A histidine sits on a helix of the target, a lipocalin from a Rhipicephalus tick, just ahead of a loop rich in hydrophobic side chains. Our binder, a nanobody of 118 residues, is modelled against this stretch. Every structure and binding effect described here is a computed prediction, and none is an experimental finding.

Target sequence: MHKELLLATFILYATEMLVTTHTTPPHCAHYDMKQFLNTPEAIWTYKTTYTRNLSCEMNVMESITPSEIIYKRKFVFDQIRNEVLLRGMFLGLYPERMTVMTRGGRPVCAEILLYLAGDLSCAVIKVRPIGRRAKVRIELRVRNSSVTRGTVQADCRDYFHQAAGRRLTYQEYNRGCQHAFIFSTLNVKALNE

Starting design: QVQLQESGGGLVQAGGSLRLSCAGSGRLSGDYAVAWFRQAPGKEREFVSSILWSDGHAVYRDSVKGRFTIARDNAANAVYLQMNSLKPEDTAVYYCAARKSVDKAAYWGQGTQVTVSS

Here is the predicted structure of the unmutated complex.
């Protein structure tokens, strides 16, 4: 009963997105979330329109198929390293979309790929968290090799700013994040430089 | 496969300086981070400083910031920890560690003793 109710909630949420998409303007790029996510590289949340009081959020893919992705999400919250295992379900008719749940099947969010750079180095993603008080946010996500070179494609930055509109934006990634998950005994306070 | 060897430890008076070296037998390439840790008797091992091989970006434990400097030397395949204004609280065995990512094995040296006398 509980899992069936949560699954039905995800299905209704995805259905409402389908109806909204059918009424949108005809000039819309068709992106595939799997193209961005199918990499061994860490993918950083570089910027966001809504802070969750966390830093150094990254995703590492463990496995991907046409229907799902399994990935670890790592982040620093309250000066503690956190890691969660997540499952993303791909919608065959809507390749730009993914529904996200915990390993145990608890719903987390829906993600919509709004823009993908031609070199696949970065993307702009809309995140709709599950919950009454959860805020929709826009994220600029960047593959690790791009951040280590110090370059984020201008098209991704520009699209992120357009999608953010008048909302405040916050940079969650900093150079110290590169140290965050390499050594388990690293004091995360040191990363604030 | 990387093997690490620390050197440069010793006995020094408070206020003095030491330079620790961490030499790698295998090539430390752009994906590595190299860190110094220390462990005093009866205490847990604690982080001191870390440097990214790719660009030399470094982070420090608050208690050593401004006194210690980590640097890499690509030609020598080594990392150095310059320790200035040493305090008795800095007394510990210092370990060097290298790692590419959280999903790879870490490589550790055997340690070098640093003793700061009052």
């Amino acid at each position: 009963m509980h899992k069936e109710l949560l699954l039905a909630t995800f299905i209704l949420y995805a259905t409402e997105m389908l109806v909204t998409t059918h009424t949108t303007p005809p000039h819309c790029a068709h992106y595939d979330m799997k193209q961005f996510l199918n990499t061994p590289e860490a993918i950083w949340t570089y910027k966001t329109t809504y802070t969750r009081n966390l830093s150094c959020e990254m995703n590492v893919m463990e496995s991907i198929t046409p229907s799902e992705i399994i990935y670890k999400r790592k982040f620093v919250f309250d000066q503690i390293r956190n890691e969660v295992l997540l499952r993303g379900m791909f919608l065959g008719l809507y390749p730009e979309r993914m529904t996200v749940m915990t390993r145990g099947g608890r719903p987390v969010c829906a993600e919509i790929l709004l823009y993908l750079a031609g070199d696949l180095s970065c993307a702009v993603i809309k995140v709709r968290p599950i919950g009454r008080r959860a805020k929709v946010r826009i994220e600029l996500r960047v593959r690790n090799s791009s951040v280590t070179r110090g370059t984020v494609q201008a098209d991704c930055r520009d699209y992120f700013h357009q999608a953010a509109g008048r909302r405040l934006t916050y940079q969650e990634y900093n150079r110290g994040c590169q140290h965050a998950f390499i050594f388990s005994t690293l004091n995360v306070k040191a990363l604030n430089e | 496969q990387v093997q690490l060897q620390e050197s440069g430890g010793g006995l020094v008076q408070a206020g003095g300086s030491l330079r620790l070296s961490c030499a790698g037998s295998g090539r430390l390439s752009g994906d590595y981070a190299v860190a110094w840790f220390r462990q005093a008797p009866g205490k847990e091992r604690e982080f001191v400083s870390s440097i990214l091989w790719s660009d030399g970006h470094a982070v420090y434990r608050d208690s050593v910031k401004g006194r210690f400097t980590i640097a890499r030397d690509n030609a020598a395949n080594a990392v150095y920890l310059q320790m200035n204004s040493l305090k008795p609280e800095d007394t510990a065995v210092y370990y060097c560690a290298a790692r590419k990512s959280v999903d790879k094995a870490a490589y550790w040296g055997q340690g070098t003793q640093v003793t700061v006398s009052s």

Residues are numbered sequentially along each chain, without an antibody numbering scheme. The binder's CDR2 faces the target helix bearing R175, Q178 and H179, while CDR1, CDR3 and part of the framework meet the target loop around F181, I182 and F183. All changes are in the binder. Each mutant is built from and compared with the working design, the best one so far, which at first is the starting design.

Problem. True or false: with S50I, the binder is predicted to bind less well than the working design.

Solution. True, and by a wide margin. S50 in CDR2 hydrogen-bonds to the target's H179, whereas the isoleucine mutant finds no reliable binding position. Isoleucine has no hydroxyl and is bulkier, so a lost bond, crowding or both may be responsible.

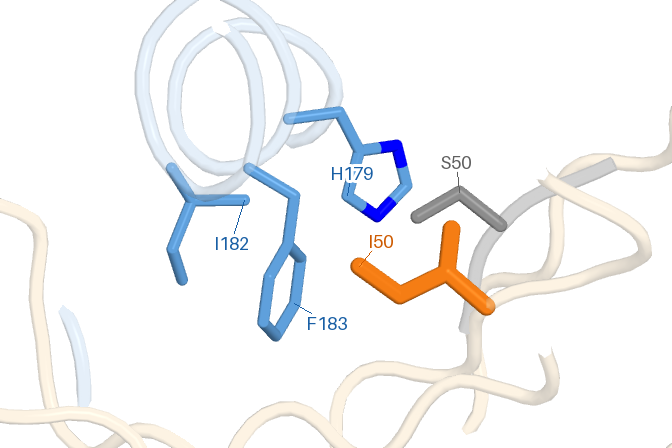
S50I beside target residues H179, I182 and F183, with the old side chain gray, the new one orange and the target's residues blue. The close-ups each come from a single predicted structure, whose polar contacts are dashed; some don't hold up in repeat predictions, and the text doesn't count them.

Problem. A colleague expects I51T+L52M+K100R to bind more poorly than the working design. Do the predictions agree?

Solution. No, predicted binding is comparable. In CDR2, position 51 only grazes the target's H179 with either side chain, and M52 keeps leucine's contacts with Q178 and H179 while also reaching I182. In CDR3, K100 brushes I182, and arginine has no lasting contact. The main interactions survive, but nothing is gained overall and the working design stays.

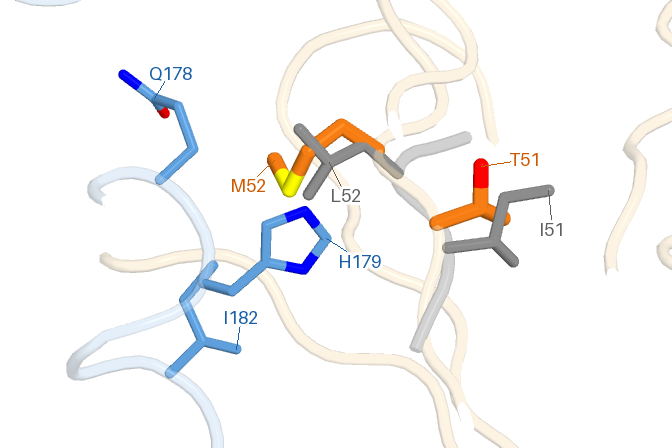
L52M and I51T with target residues Q178, H179 and I182.

Problem. Would H57S help or hurt the modelled interaction?

Solution. It would hurt greatly. H57 in CDR2 lies against the target's R175 and hydrogen-bonds to H179, and with serine the complex cannot be modelled with confidence. Serine can form hydrogen bonds too, but it probably lacks the reach and flat surface that let the ring do both jobs.

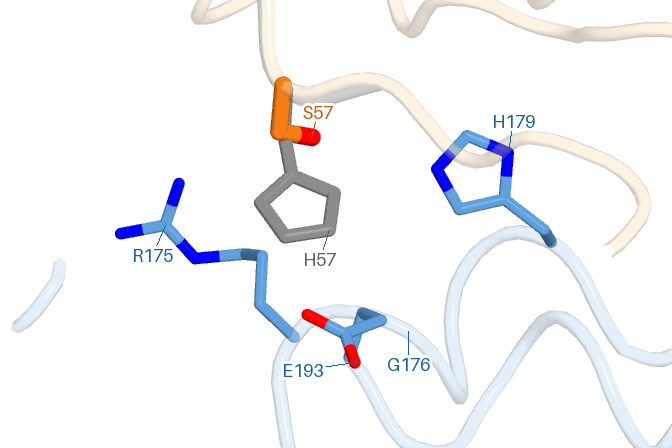
H57S laid onto the earlier design's pose, with target residues R175, G176, H179 and E193.

Problem. Does L52N make the predicted association less stable?

Solution. Yes, much less stable. L52 rests against the target's Q178 and H179, while the asparagine mutant has no dependable placement. The two side chains are similar in size, which points to polarity: burying an amide without suitable hydrogen-bond partners is costly. The tolerated methionine fits this inference.

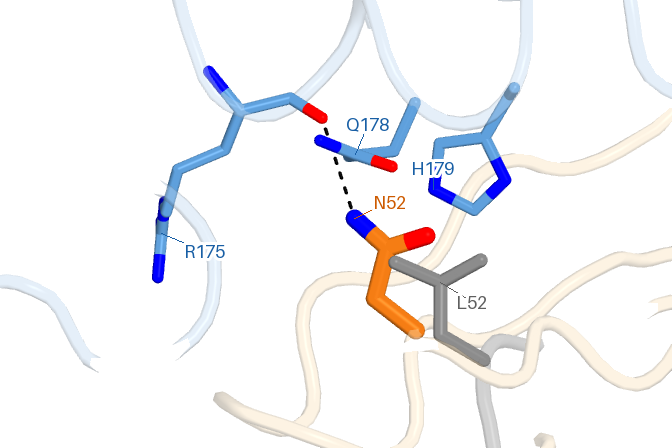
L52N with target residues R175, Q178 and H179.

Problem. Imagine a mutant that differs from the working design only by D55A+A58L+V102Y. How would its predicted affinity compare?

Solution. It would be far lower. In CDR2, D55 forms a salt bridge with the target's R175 and A58 skims H179, while V102 in CDR3 leans on F181. No convincing complex emerges for the mutant. Losing the charge pair is a plausible cause, but two side chains grow at the same time, so we cannot divide the blame.

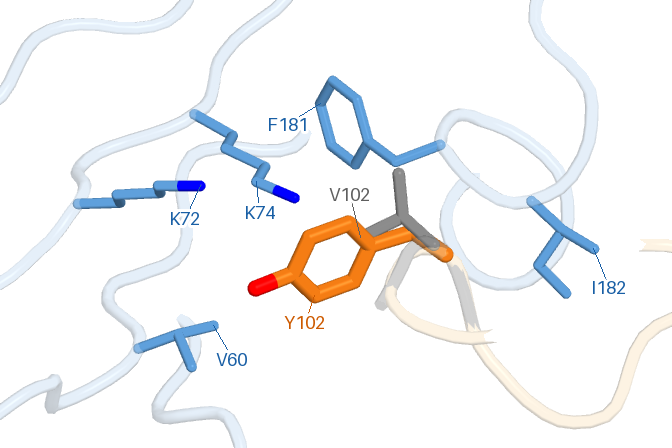
V102Y in the mutant laid onto the earlier design's pose, with target residues V60, K72, K74, F181 and I182.

Problem. True or false: R99H lowers the predicted affinity.

Solution. True. Like arginine, histidine at this CDR3 position hydrogen-bonds to the backbone of the target's I182 and lies against I182 and F183. The binder's A106 even gains a contact with F183. The contacts do not explain the decline.

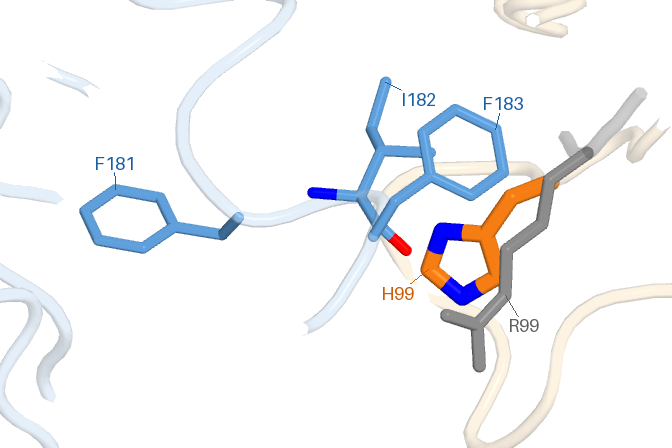
R99H with target residues F181, I182 and F183.

Problem. Is my colleague right to expect that V102F binds more poorly than the working design?

Solution. No, the two are predicted to bind about equally. Valine touches the target's F181. Phenylalanine extends that contact to I182 and S184, and its backbone hydrogen-bonds to that of F181. There is apparently room for a ring here, but more contact brings no clear benefit, and we keep valine.

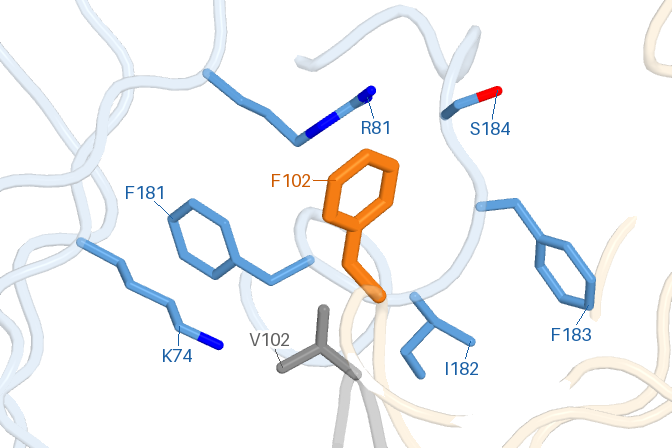
V102F with target residues K74, R81, F181, I182, F183 and S184.

Problem. Would S50N+L52F+D55Y help or hurt predicted binding?

Solution. It would hurt badly. These CDR2 residues supply a hydrogen bond to the target's H179, a nonpolar surface against Q178 and H179, and the salt bridge to R175. With all of them enlarged and the negative charge gone, the binder has no trustworthy position. Crowding along the helix is a reasonable guess, though no single change is isolated.

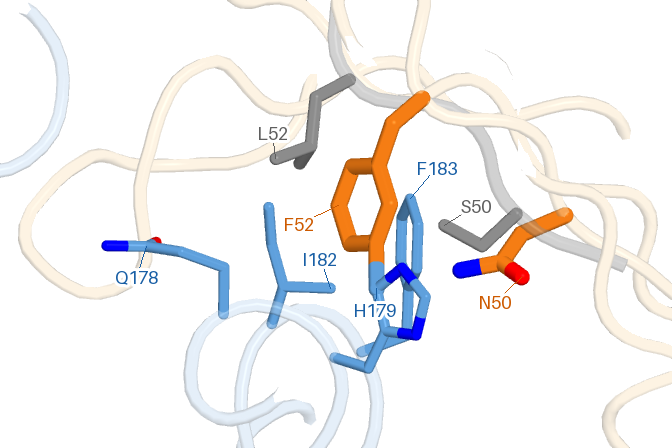
L52F and S50N with target residues Q178, H179, I182 and F183.

Problem. Does V59H make the modelled complex less stable?

Solution. Yes, it does. V59 in CDR2 touches the target's H179 and A190, but histidine keeps only H179 and the binder shifts. Its A33 and S50 now meet F183 and its S54 hydrogen-bonds to R175, while framework residue F47 loses the target's L186. A larger, more polar ring seems to suit this spot less well than valine, despite the new contacts.

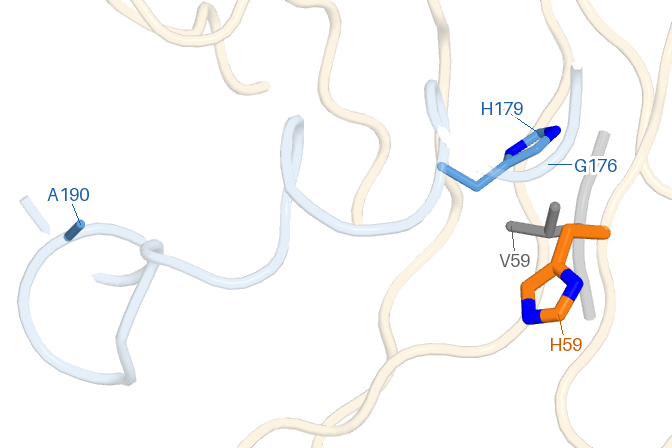
V59H with target residues G176, H179 and A190.

Problem. Suppose the working design acquires S50F+R99L+V102H. What happens to its predicted affinity?

Solution. It falls steeply, and the mutant's placement is uncertain. The new side chains cannot make the hydrogen bonds from S50 to the target's H179 or from R99 to the I182 backbone, and the residue facing F181 becomes more polar. The result resembles that of S50I, but any of these changes could contribute.

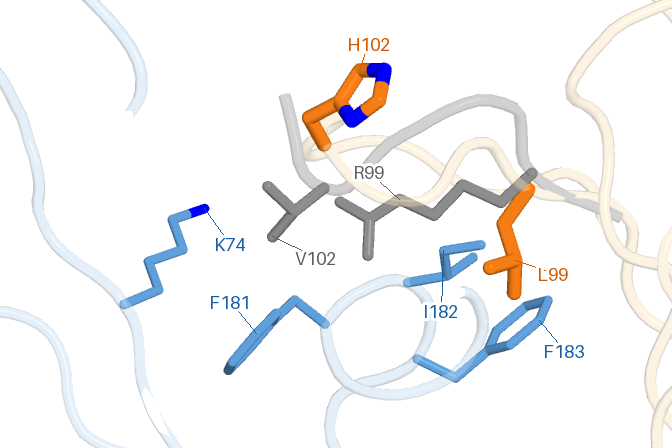
V102H and R99L in the mutant laid onto the earlier design's pose, with target residues K74, F181, I182 and F183.

Problem. True or false: with D103F, the binder is expected to hold the target less well.

Solution. True. D103 in CDR3 only just reaches the target's K72 and K74, yet the phenylalanine mutant gives no reliable complex. Opposite charges attract without close contact, so aspartate may be useful near these lysines in a way a neutral ring is not.

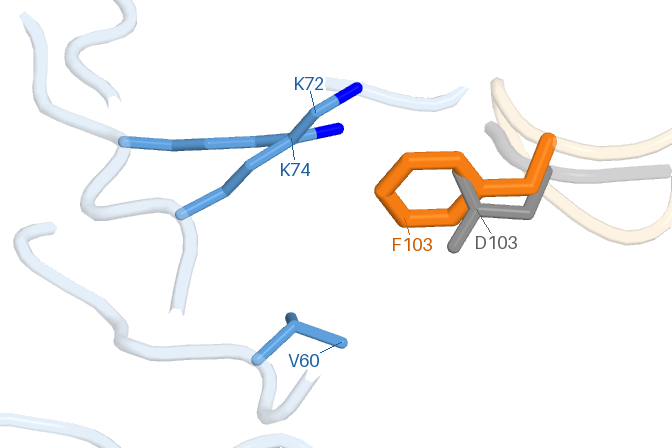
D103F with target residues V60, K72 and K74.

Problem. My colleague thinks A33S weakens binding. Does the prediction bear that out?

Solution. Yes, predicted binding is weaker. A33 in CDR1 sits against the target's I182, and with serine the binder's position is in doubt. The added hydroxyl is small, but it may be poorly accommodated beside a hydrocarbon side chain.

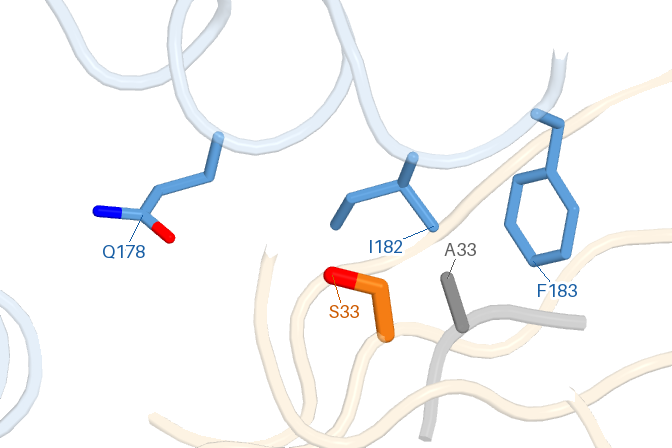
A33S with target residues Q178, I182 and F183.

Problem. Would Y32N+L52V+R99Y help or hurt the predicted interaction?

Solution. It would help greatly, and this mutant becomes the working design. Y32 in CDR1 has no lasting contact, whereas N32 hydrogen-bonds to the target's N144 and Q178, as an amide that both donates and accepts is well suited to do. V52 keeps the contacts with Q178 and H179. Y99 keeps the contact with I182 and the bond to its backbone, but leaves F183.

The binder also shifts. Its V102 and D103 reach the target's strand residues W44 and M58, respectively, while its A33 loses I182 and its A97 loses F183. The new hydrogen bonds are an appealing explanation, but the changes arrive together and none can take sole credit.

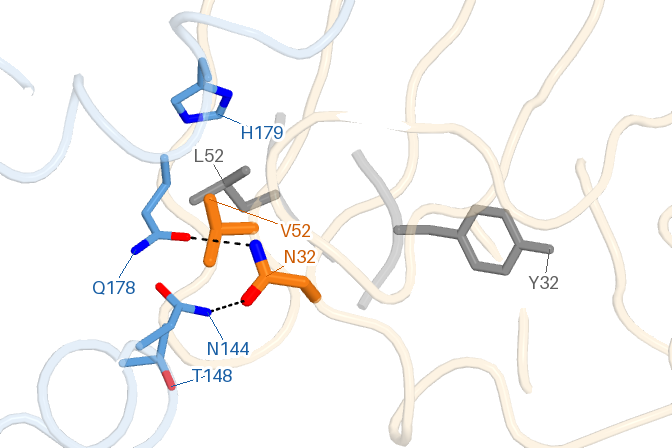
L52V and Y32N with target residues N144, T148, Q178 and H179.

Problem. Does V102P make the predicted association less stable?

Solution. No, it becomes more stable, and we carry the change forward. In the shifted arrangement, V102 lies against the target's A42, W44 and M58. Proline keeps these and adds N144, and the binder's F47 gains I182. The compact ring may fit this hydrophobic patch well while stiffening CDR3. The earlier phenylalanine is no direct comparison, because it faced a different part of the target.

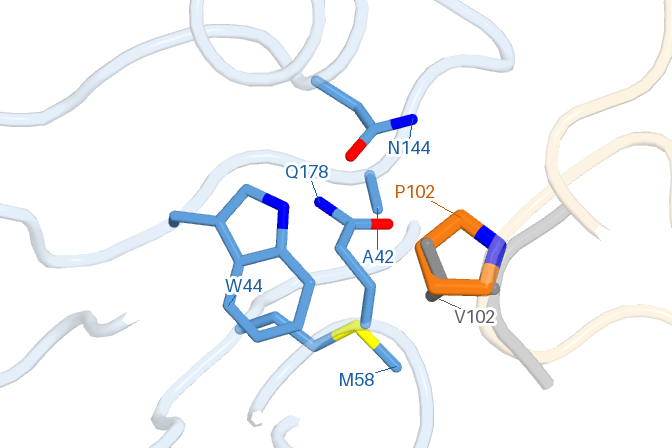
V102P with target residues A42, W44, M58, N144 and Q178.

Problem. Picture the working design with V59N as its only change. How would the computed affinity compare?

Solution. It would be much lower. Asparagine still touches the target's H179, as valine does, but the binder moves and its N32 loses the hydrogen bond to Q178. Together with V59H, this suggests that position 59 needs a compact nonpolar side chain to seat the binder.

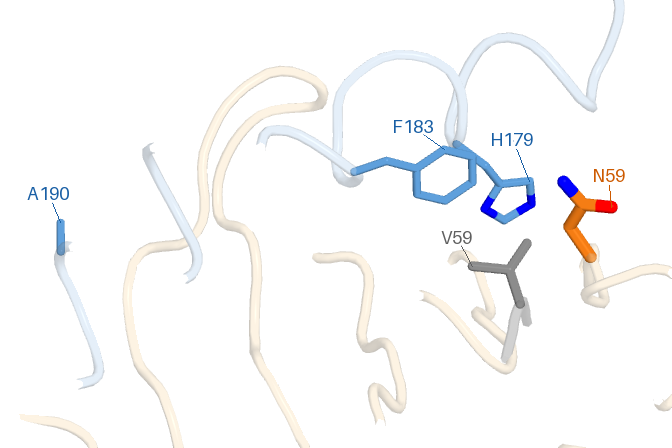
V59N with target residues H179, F183 and A190.

Problem. True or false: D31T leaves the binder with lower predicted affinity than the working design.

Solution. False; predicted affinity rises, and T31 joins the working design. Neither aspartate nor threonine at this CDR1 position stays in touch with the target, so the contacts offer no explanation. An indirect effect on the loop carrying N32 is possible.

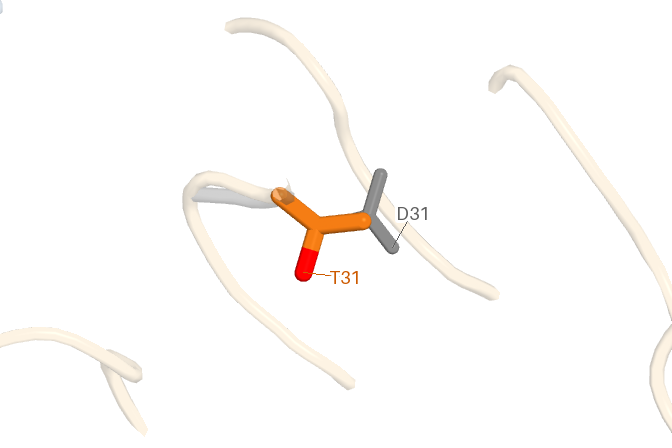
D31T, with no target residue close enough to be drawn.

Problem. A colleague suspects that Y99S binds more poorly than the working design. Is that the prediction?

Solution. Yes, it is. Serine still touches the target's I182 but lacks tyrosine's hydrogen bond to its backbone, probably because it is too short. The binder's A35 and A106 gain F183 and its D103 gains V60, while F47 loses F183 and P102 loses A42. The missing bond may matter, although R99H shows that keeping it is not enough. We retain tyrosine.

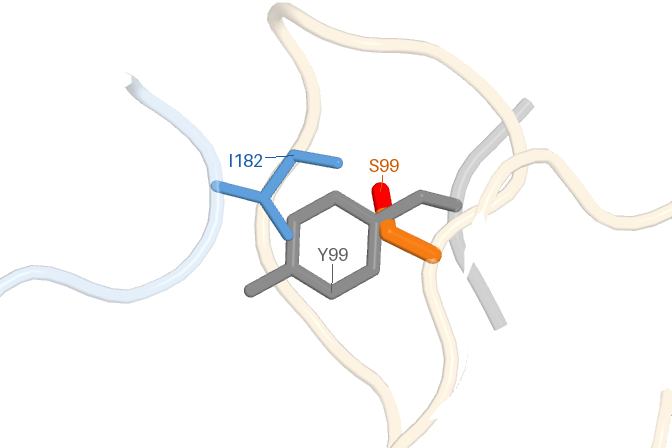
Y99S with target residue I182.

The best design overall carries D31T+Y32N+L52V+R99Y+V102P. It is predicted to bind far better than the starting design, and its interface is modelled with confidence.

Final design: QVQLQESGGGLVQAGGSLRLSCAGSGRLSGTNAVAWFRQAPGKEREFVSSIVWSDGHAVYRDSVKGRFTIARDNAANAVYLQMNSLKPEDTAVYYCAAYKSPDKAAYWGQGTQVTVSS

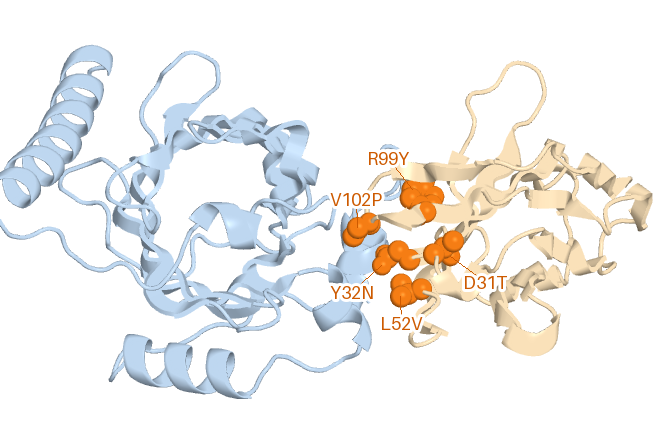
The whole final complex, with the target pale blue, the binder pale orange and the side chains that differ from the start as orange spheres.

The predictions favor a binder that surrounds the target's H179, with a small hydroxyl at binder position 50 and histidine at 57 for hydrogen bonds, and modest nonpolar side chains at 52 and 59. Asparagine at 32 pairs with the target's N144 and Q178, though it is never tested alone, and threonine is preferred to aspartate at 31.

Along the target's hydrophobic loop, the favored design places framework residues F37 and F47 against F183, and a tyrosine at 99 long enough to bond to the I182 backbone. Proline at 102 suits the patch of A42, W44 and M58. Its binder-to-target salt bridges join D55 to R175, K65 to E193 and D103 to K74.

The predictions argue against bulk at 50, short side chains at 57 or 99, asparagine at 52, polar replacements at 59 and an aromatic ring in place of D103. Extra contacts alone are no reason to expect tighter binding.